# Editing a minibinder against a Streptomyces AAA family ATPase

The target is an AAA family ATPase from Streptomyces.

Target sequence: MHAESRRGARSLLINGTVGVGKTTAAEAVGGLLAKDGVPHAVLDLDWLRQSWPAPPGDRFNFTMLLRNVRSVAGNYLDAGATRLVLAGVIEHQYERKQLADAVGADLTVCWLRAEPSVLRQRLARRHDDEPEAPR

Starting binder sequence: RRRRIVGELELEGPDGRLLMAVETEGDRARVYVFDRDDPDAPPELAGSAELKDALALAAEVILRAWQ

Predicted structure:
């Protein structure tokens, strides 16, 4: 792995539960990167941990995920990708740290949620204070 | 008109996590950005588009915040 590509590469995890649209969002980000001429790859983490049976004590195949990410992300970075866009479900900070190490590039996380109760209240207050929302 | 929030996005950045909401009203979609650390700060409109383009709008806002 080239030190220069690893130093300059960045990764983005679109983190959300199944059915929230995380893979579609990751693909859309990838499409914009392609339009900008940015070398990149999109990884669906759910497919990189989808094997059976799962080991005892690791029912979601997290160890398998890290092994596959290290190999697959490494291949993309070696091929010249400067951005990696990942879609997945990572629940804990320690898992995030292990994922960042496996990816081998700086990792930024975007949490995607379908039913945002907290932000609903804050947005409702904004609309109550405005005469008309912009179109 | 009925306003619905279809998704919430939290992007972790150097200055803290960026919070975004995608709101739909009729055939329009809007993305609002919130200050994660100041719940009293008003949200800012980051962009608007036709509903069919809501995903592309959200992806554009994510990409701008990530870059």

All structures and effects on binding described here come from computation, not measurement.

## Step 1: R3T, E8W and F34M

In the starting binder, loop residue Arg3 lies against the target's His127. Glu8, on the first strand, pairs its backbone with target Arg113 and touches Leu119. Phe34, on the third strand, covers target Leu119, Arg122 and Leu123.

Together the edits leave computed binding about level, and none is kept. Thr3 has no lasting contact and Met34 gives up target Leu123, while Trp8 keeps the pairing and adds packing against target Arg113 and Glu115. Gains and losses may cancel.

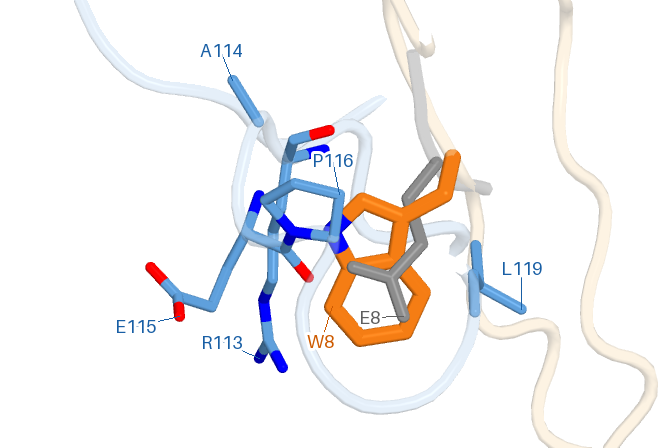
E8W, with the old side chain gray, the new one orange, and target residues including Arg113, Glu115 and Leu119 blue. In every panel, a dashed line is a polar contact in that particular model; a bond that most other predictions lack is treated as absent in the text.

## Step 2: E10A, E12P and W66V

Binder Glu10 and Glu12 form backbone hydrogen bonds with target Trp111 and Val109, and salt bridges with Arg113 and Arg96, respectively. Trp66, on the binder's helix, nestles among target Arg10, Ser11, Leu12, Arg83 and Thr108.

The predicted loss is large, and the model cannot place the binder reliably. Proline lacks the amide hydrogen used in strand pairing, both salt bridges become impossible, and valine is much smaller than tryptophan. Any of these could be responsible.

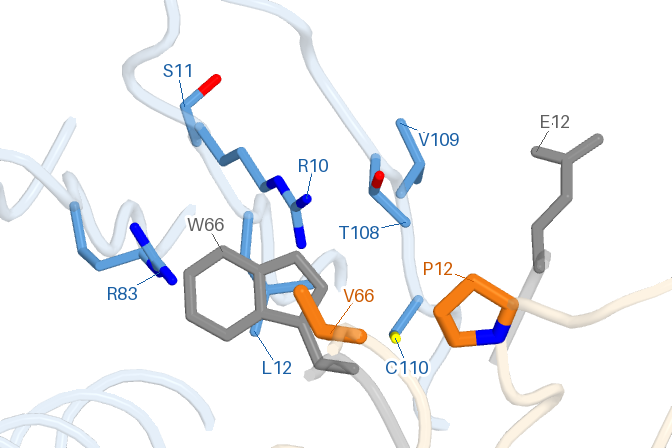
W66V and E12P, with target residues including Arg10, Leu12, Arg83 and Val109.

## Step 3: R17W

Arg17 sits in a binder loop with no consistent target contact. Predicted binding is essentially unchanged, and the parent sequence stays. Tryptophan finds no stable partner either, which probably explains the indifference.

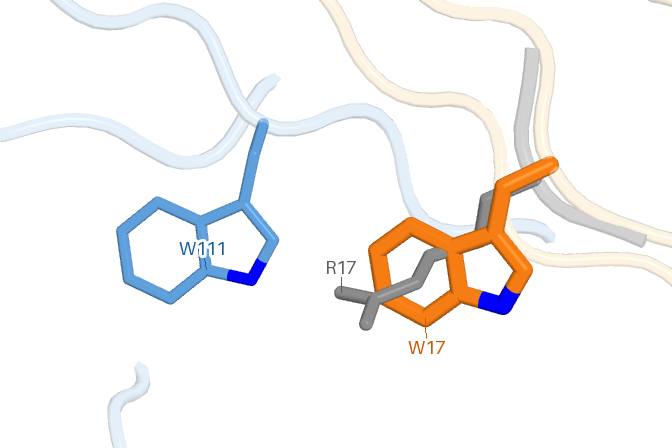
R17W, shown with the target's Trp111.

## Step 4: I62F

Ile62, on the binder's helix, rests against target Cys110. Computed binding goes down sharply. No dependable complex emerges, perhaps because a rigid aromatic ring is too bulky for the space between the helix and the target's strand.

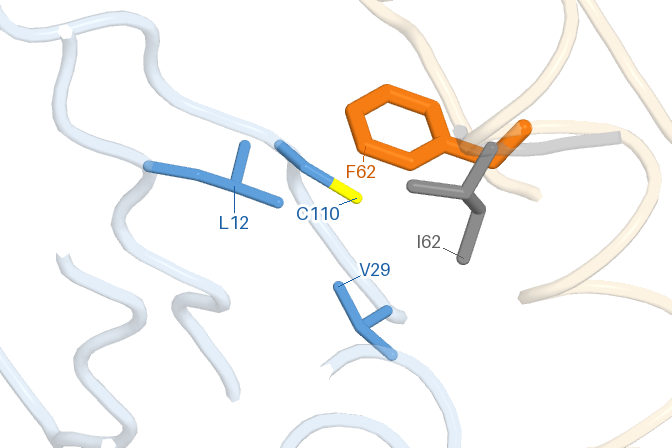
I62F among target Leu12, Val29 and Cys110.

## Step 5: T24D, R28P and W66F

Binder Thr24 and Arg28, on the second and third strands, have no regular target partners, while Trp66 occupies the site around target Leu12 and Arg83.

This combination is predicted to impair binding severely, and the binder's placement becomes uncertain. Proline may disrupt the binder's sheet, or phenylalanine may underfill the tryptophan site, but the edits cannot be separated.

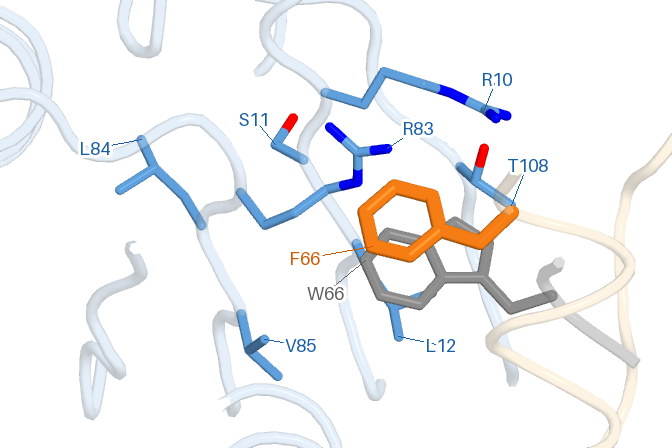
W66F, with target residues including Arg10, Leu12, Arg83 and Thr108.

## Step 6: F34V

Binder Phe34 spans Leu119, Arg122 and Leu123 on a target helix. The edit makes little difference to computed binding and is not carried forward. Valine still reaches the first two, and binder Leu19 picks up target Val118, so the ring appears dispensable.

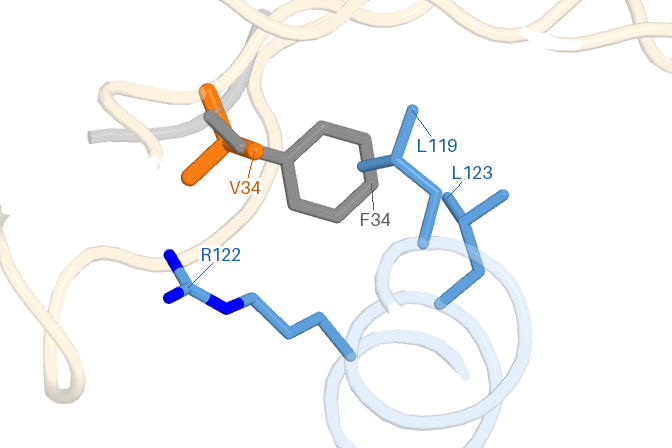
F34V beside target Leu119, Arg122 and Leu123.

## Step 7: E60A

Glu60, on the binder's helix, only grazes target Leu32. The edit brings a large predicted gain and enters the parent sequence.

Alanine makes equally little contact, but binder Glu12 engages target Val109 more fully and binder Trp66 adds a hydrogen bond to target Thr108. Removing a charge beside a hydrophobic surface may make it cheaper to exclude water there.

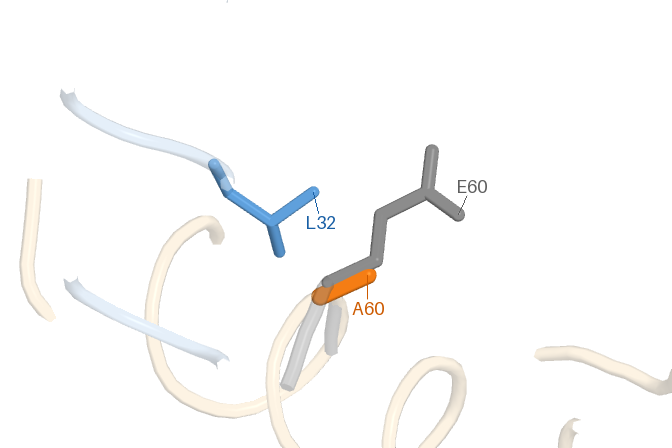
E60A near the target's Leu32.

## Step 8: E10Q

Binder Glu10 pairs with and lies against target Trp111, and forms a salt bridge with Arg113. With glutamine, the design is less likely to bind, by the model.

The binder shifts: Gln10 now pairs with target Arg113, and binder Glu8 with target Glu115. The strand has slipped by two residues, suggesting that the charge helps set its register in this parent sequence.

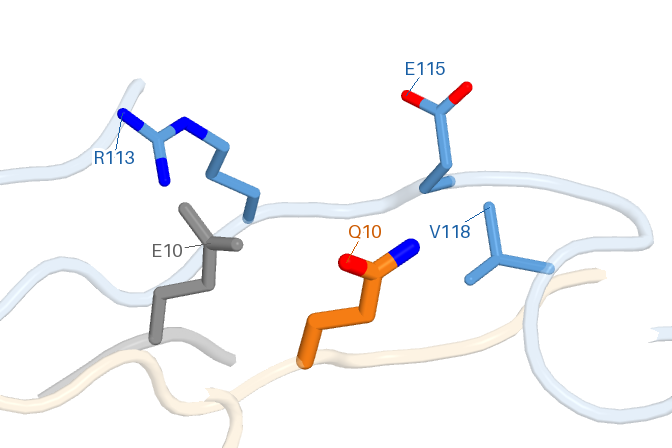
E10Q with target Arg113, Glu115 and Val118, the old binder overlaid on the new pose.

## Step 9: E10F

The same binder glutamate, partner to target Trp111 and Arg113, becomes aromatic. The predicted effect is strongly negative. Phe10 retains both backbone pairing and packing with target Trp111 but cannot form the salt bridge, and in this setting the ring apparently offers too little in exchange.

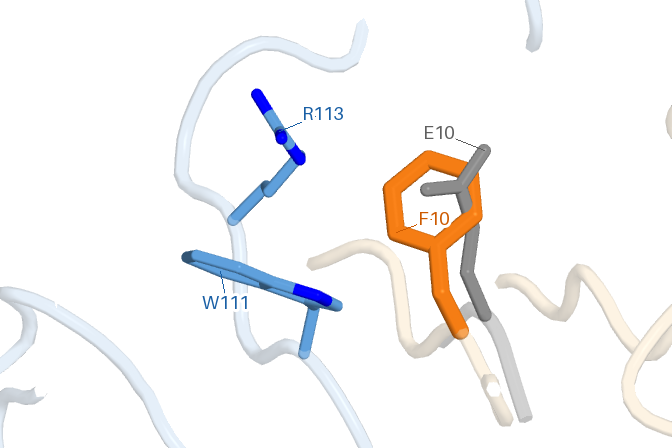
E10F beside target Trp111 and Arg113.

## Step 10: P43E

Pro43, in a binder loop, leans on target Arg126. Computed binding goes down steeply. Glu43 holds no contact and the binder moves, its Arg3 and Ile5 leaving target His127, Arg120 and Leu123. Proline's shape and rigidity probably support this side of the interface, and a nearby arginine does not guarantee a salt bridge.

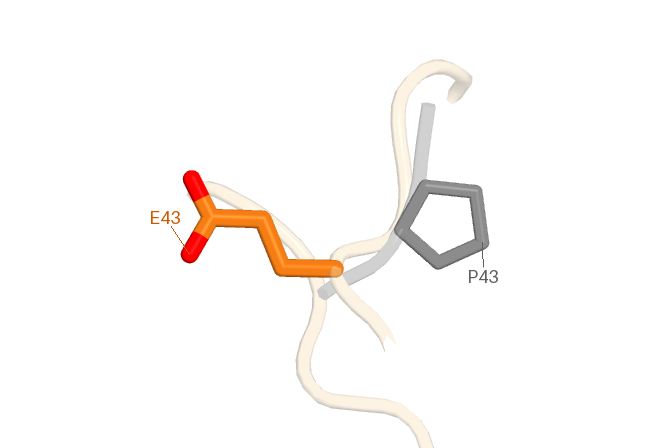
P43E, with the old binder overlaid on the new pose and no target residue near enough to draw.

## Step 11: E12R

Binder Glu12 forms a salt bridge with target Arg96, hydrogen bonds to Val109 and touches Trp111. Reversing its charge gives a large predicted loss.

The strand slips, pairing binder Arg12 with target Trp111 and binder Glu10 with target Arg113. Loss of the attraction to target Arg96, possibly compounded by repulsion, is a likely cause.

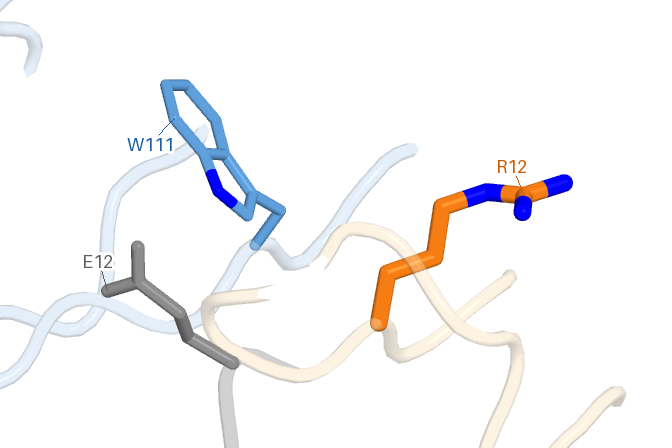
E12R with target Trp111, the old binder overlaid on the new pose.

## Step 12: L11T

Leu11, on the binder's first strand, contacts target Cys110. Threonine is predicted to impair binding. It only brushes target Thr108 and Val109, and both neighbouring binder glutamates lose their packing against target Trp111. The shorter, more polar side chain probably seats the strand less well.

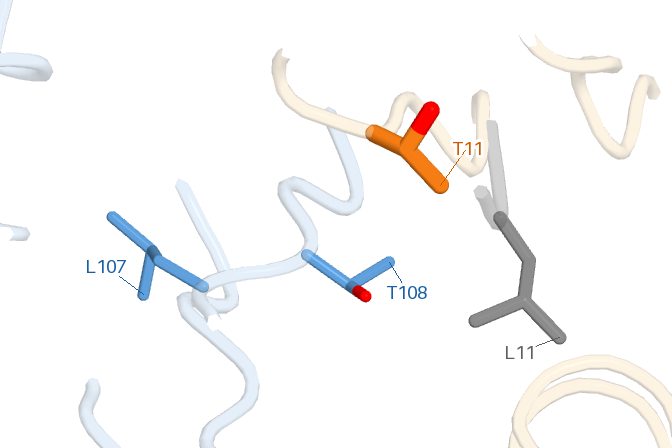
L11T near target Leu107 and Thr108.

## Step 13: L55V

Leu55, on the binder's helix, meets Thr24 and Ala25 on a target helix. Computed binding goes up, and the edit joins E60A in the parent sequence.

Val55 keeps only target Thr24, but binder Arg30 and Leu45 now reach target Pro134, and the backbone of binder Pro43 bonds to target Arg126. A smaller side chain may let the binder settle into these contacts.

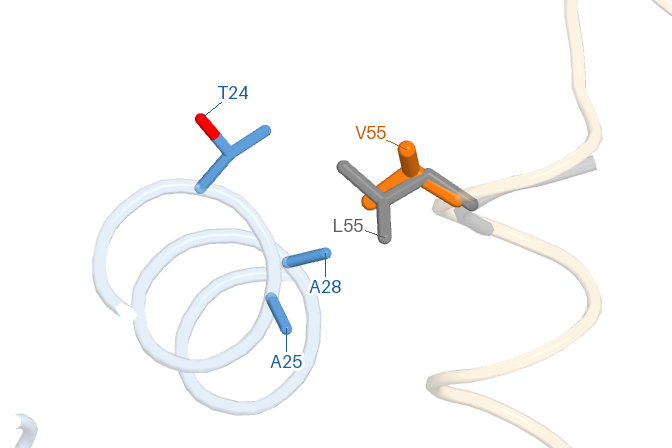
L55V against target Thr24, Ala25 and Ala28.

## Step 14: E10F

In the parent sequence carrying Val55, binder Glu10 still engages target Trp111 and Arg113. The edit makes the design far less likely to bind, by the model. Phe10 touches both residues, but the salt bridge is gone, as is the one between binder Glu12 and target Arg96. The added packing seems insufficient to compensate.

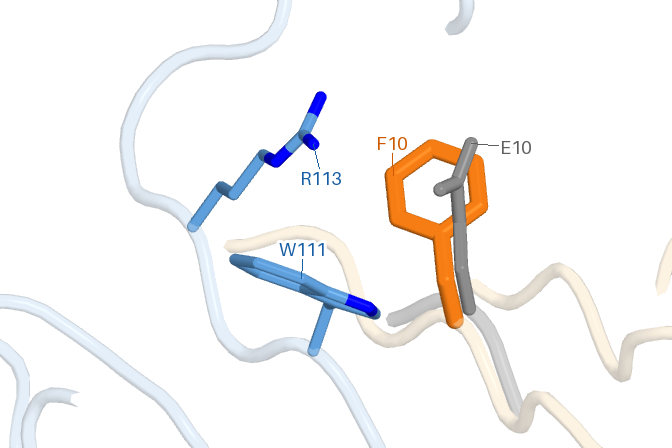
E10F, drawn with the target's Trp111 and Arg113.

## Step 15: L9Y, E10F and A54H

Binder Leu9 lies against target Cys110 and Leu112, and binder Glu10 against target Trp111 and Arg113. Ala54, on the binder's helix, has no persistent contact. The predicted effect is positive, and all three edits enter the parent sequence.

Tyr9 keeps leucine's partners, Phe10 holds target Trp111, and His54 makes no lasting contact. Binder Leu11, Arg30 and Ser48 add contacts with target Thr108, Pro134 and Arg135, respectively. Since E10F alone gives large predicted losses, L9Y, A54H or both evidently offset it. Tyrosine might anchor the strand by filling more space, but the contacts do not settle this.

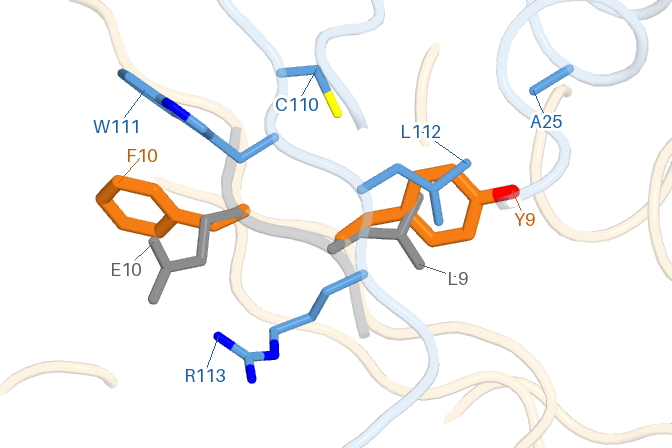
E10F and L9Y, with target Ala25, Cys110, Trp111, Leu112 and Arg113.

## Step 16: E12L

Binder Glu12 retains its salt bridge to target Arg96, its pairing with Val109 and its contact with Trp111. The result is a predicted loss. The new leucine preserves only the backbone pairing, and binder Arg30 and Leu45 release target Pro134. As with arginine here, the missing negative charge is a plausible cause.

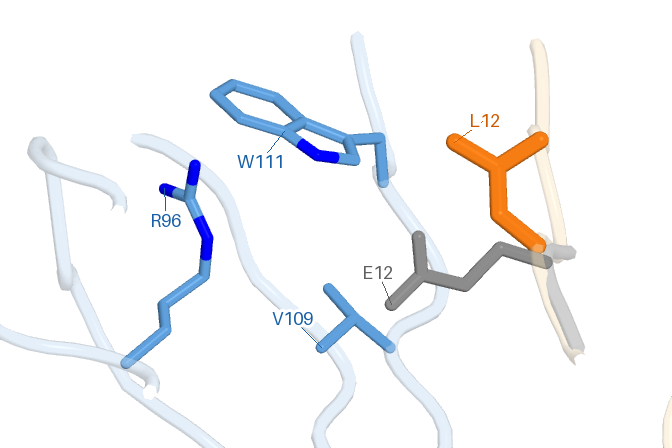
E12L among target Arg96, Val109 and Trp111.

## The resulting design

The best design comes from step 15 and carries L9Y, E10F, A54H, L55V and E60A. Its predicted gain over the start is large, and its interface is modelled with confidence.

Final binder sequence: RRRRIVGEYFLEGPDGRLLMAVETEGDRARVYVFDRDDPDAPPELAGSAELKDHVALAAAVILRAWQ

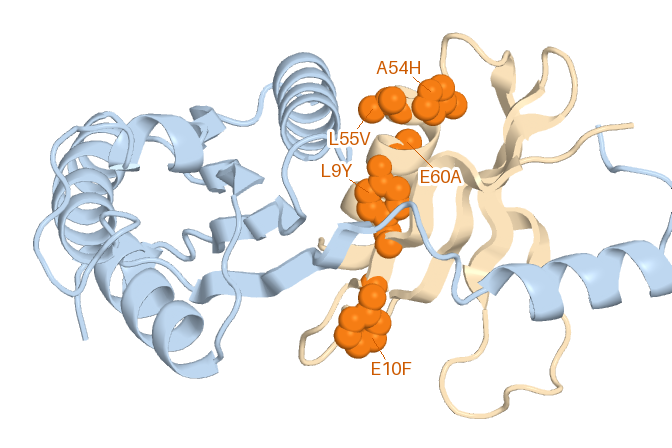
The final complex, with the target pale blue, the binder pale orange, and side chains that differ from the start as orange spheres.

## What the target wants from a binder

The predictions favor a binder strand whose positions 8, 10 and 12 pair with target Arg113, Trp111 and Val109. Binder position 12 does best as glutamate, facing target Arg96, and position 11 as leucine rather than threonine. Position 9 suits a large side chain against target Cys110 and Leu112. Position 10 prefers glutamate when edited alone, with phenylalanine succeeding only alongside Tyr9 and His54.

On the binder's helix, the model favors compact, nonpolar Val55 and Ala60, while Ala59 and Leu63 cover the target helix from Ala28 to Leu33. Binder position 62 prefers isoleucine to phenylalanine. Trp66 looks worth keeping for its broad contacts, although it is never replaced on its own.

Against the target helix from Leu119 to His127, binder position 34 tolerates valine, whereas position 43 favors proline over glutamate. The predictions also argue against a negative charge beside target Leu32, a positive one facing target Arg96 and, less certainly, new prolines in or beside the binder's strands.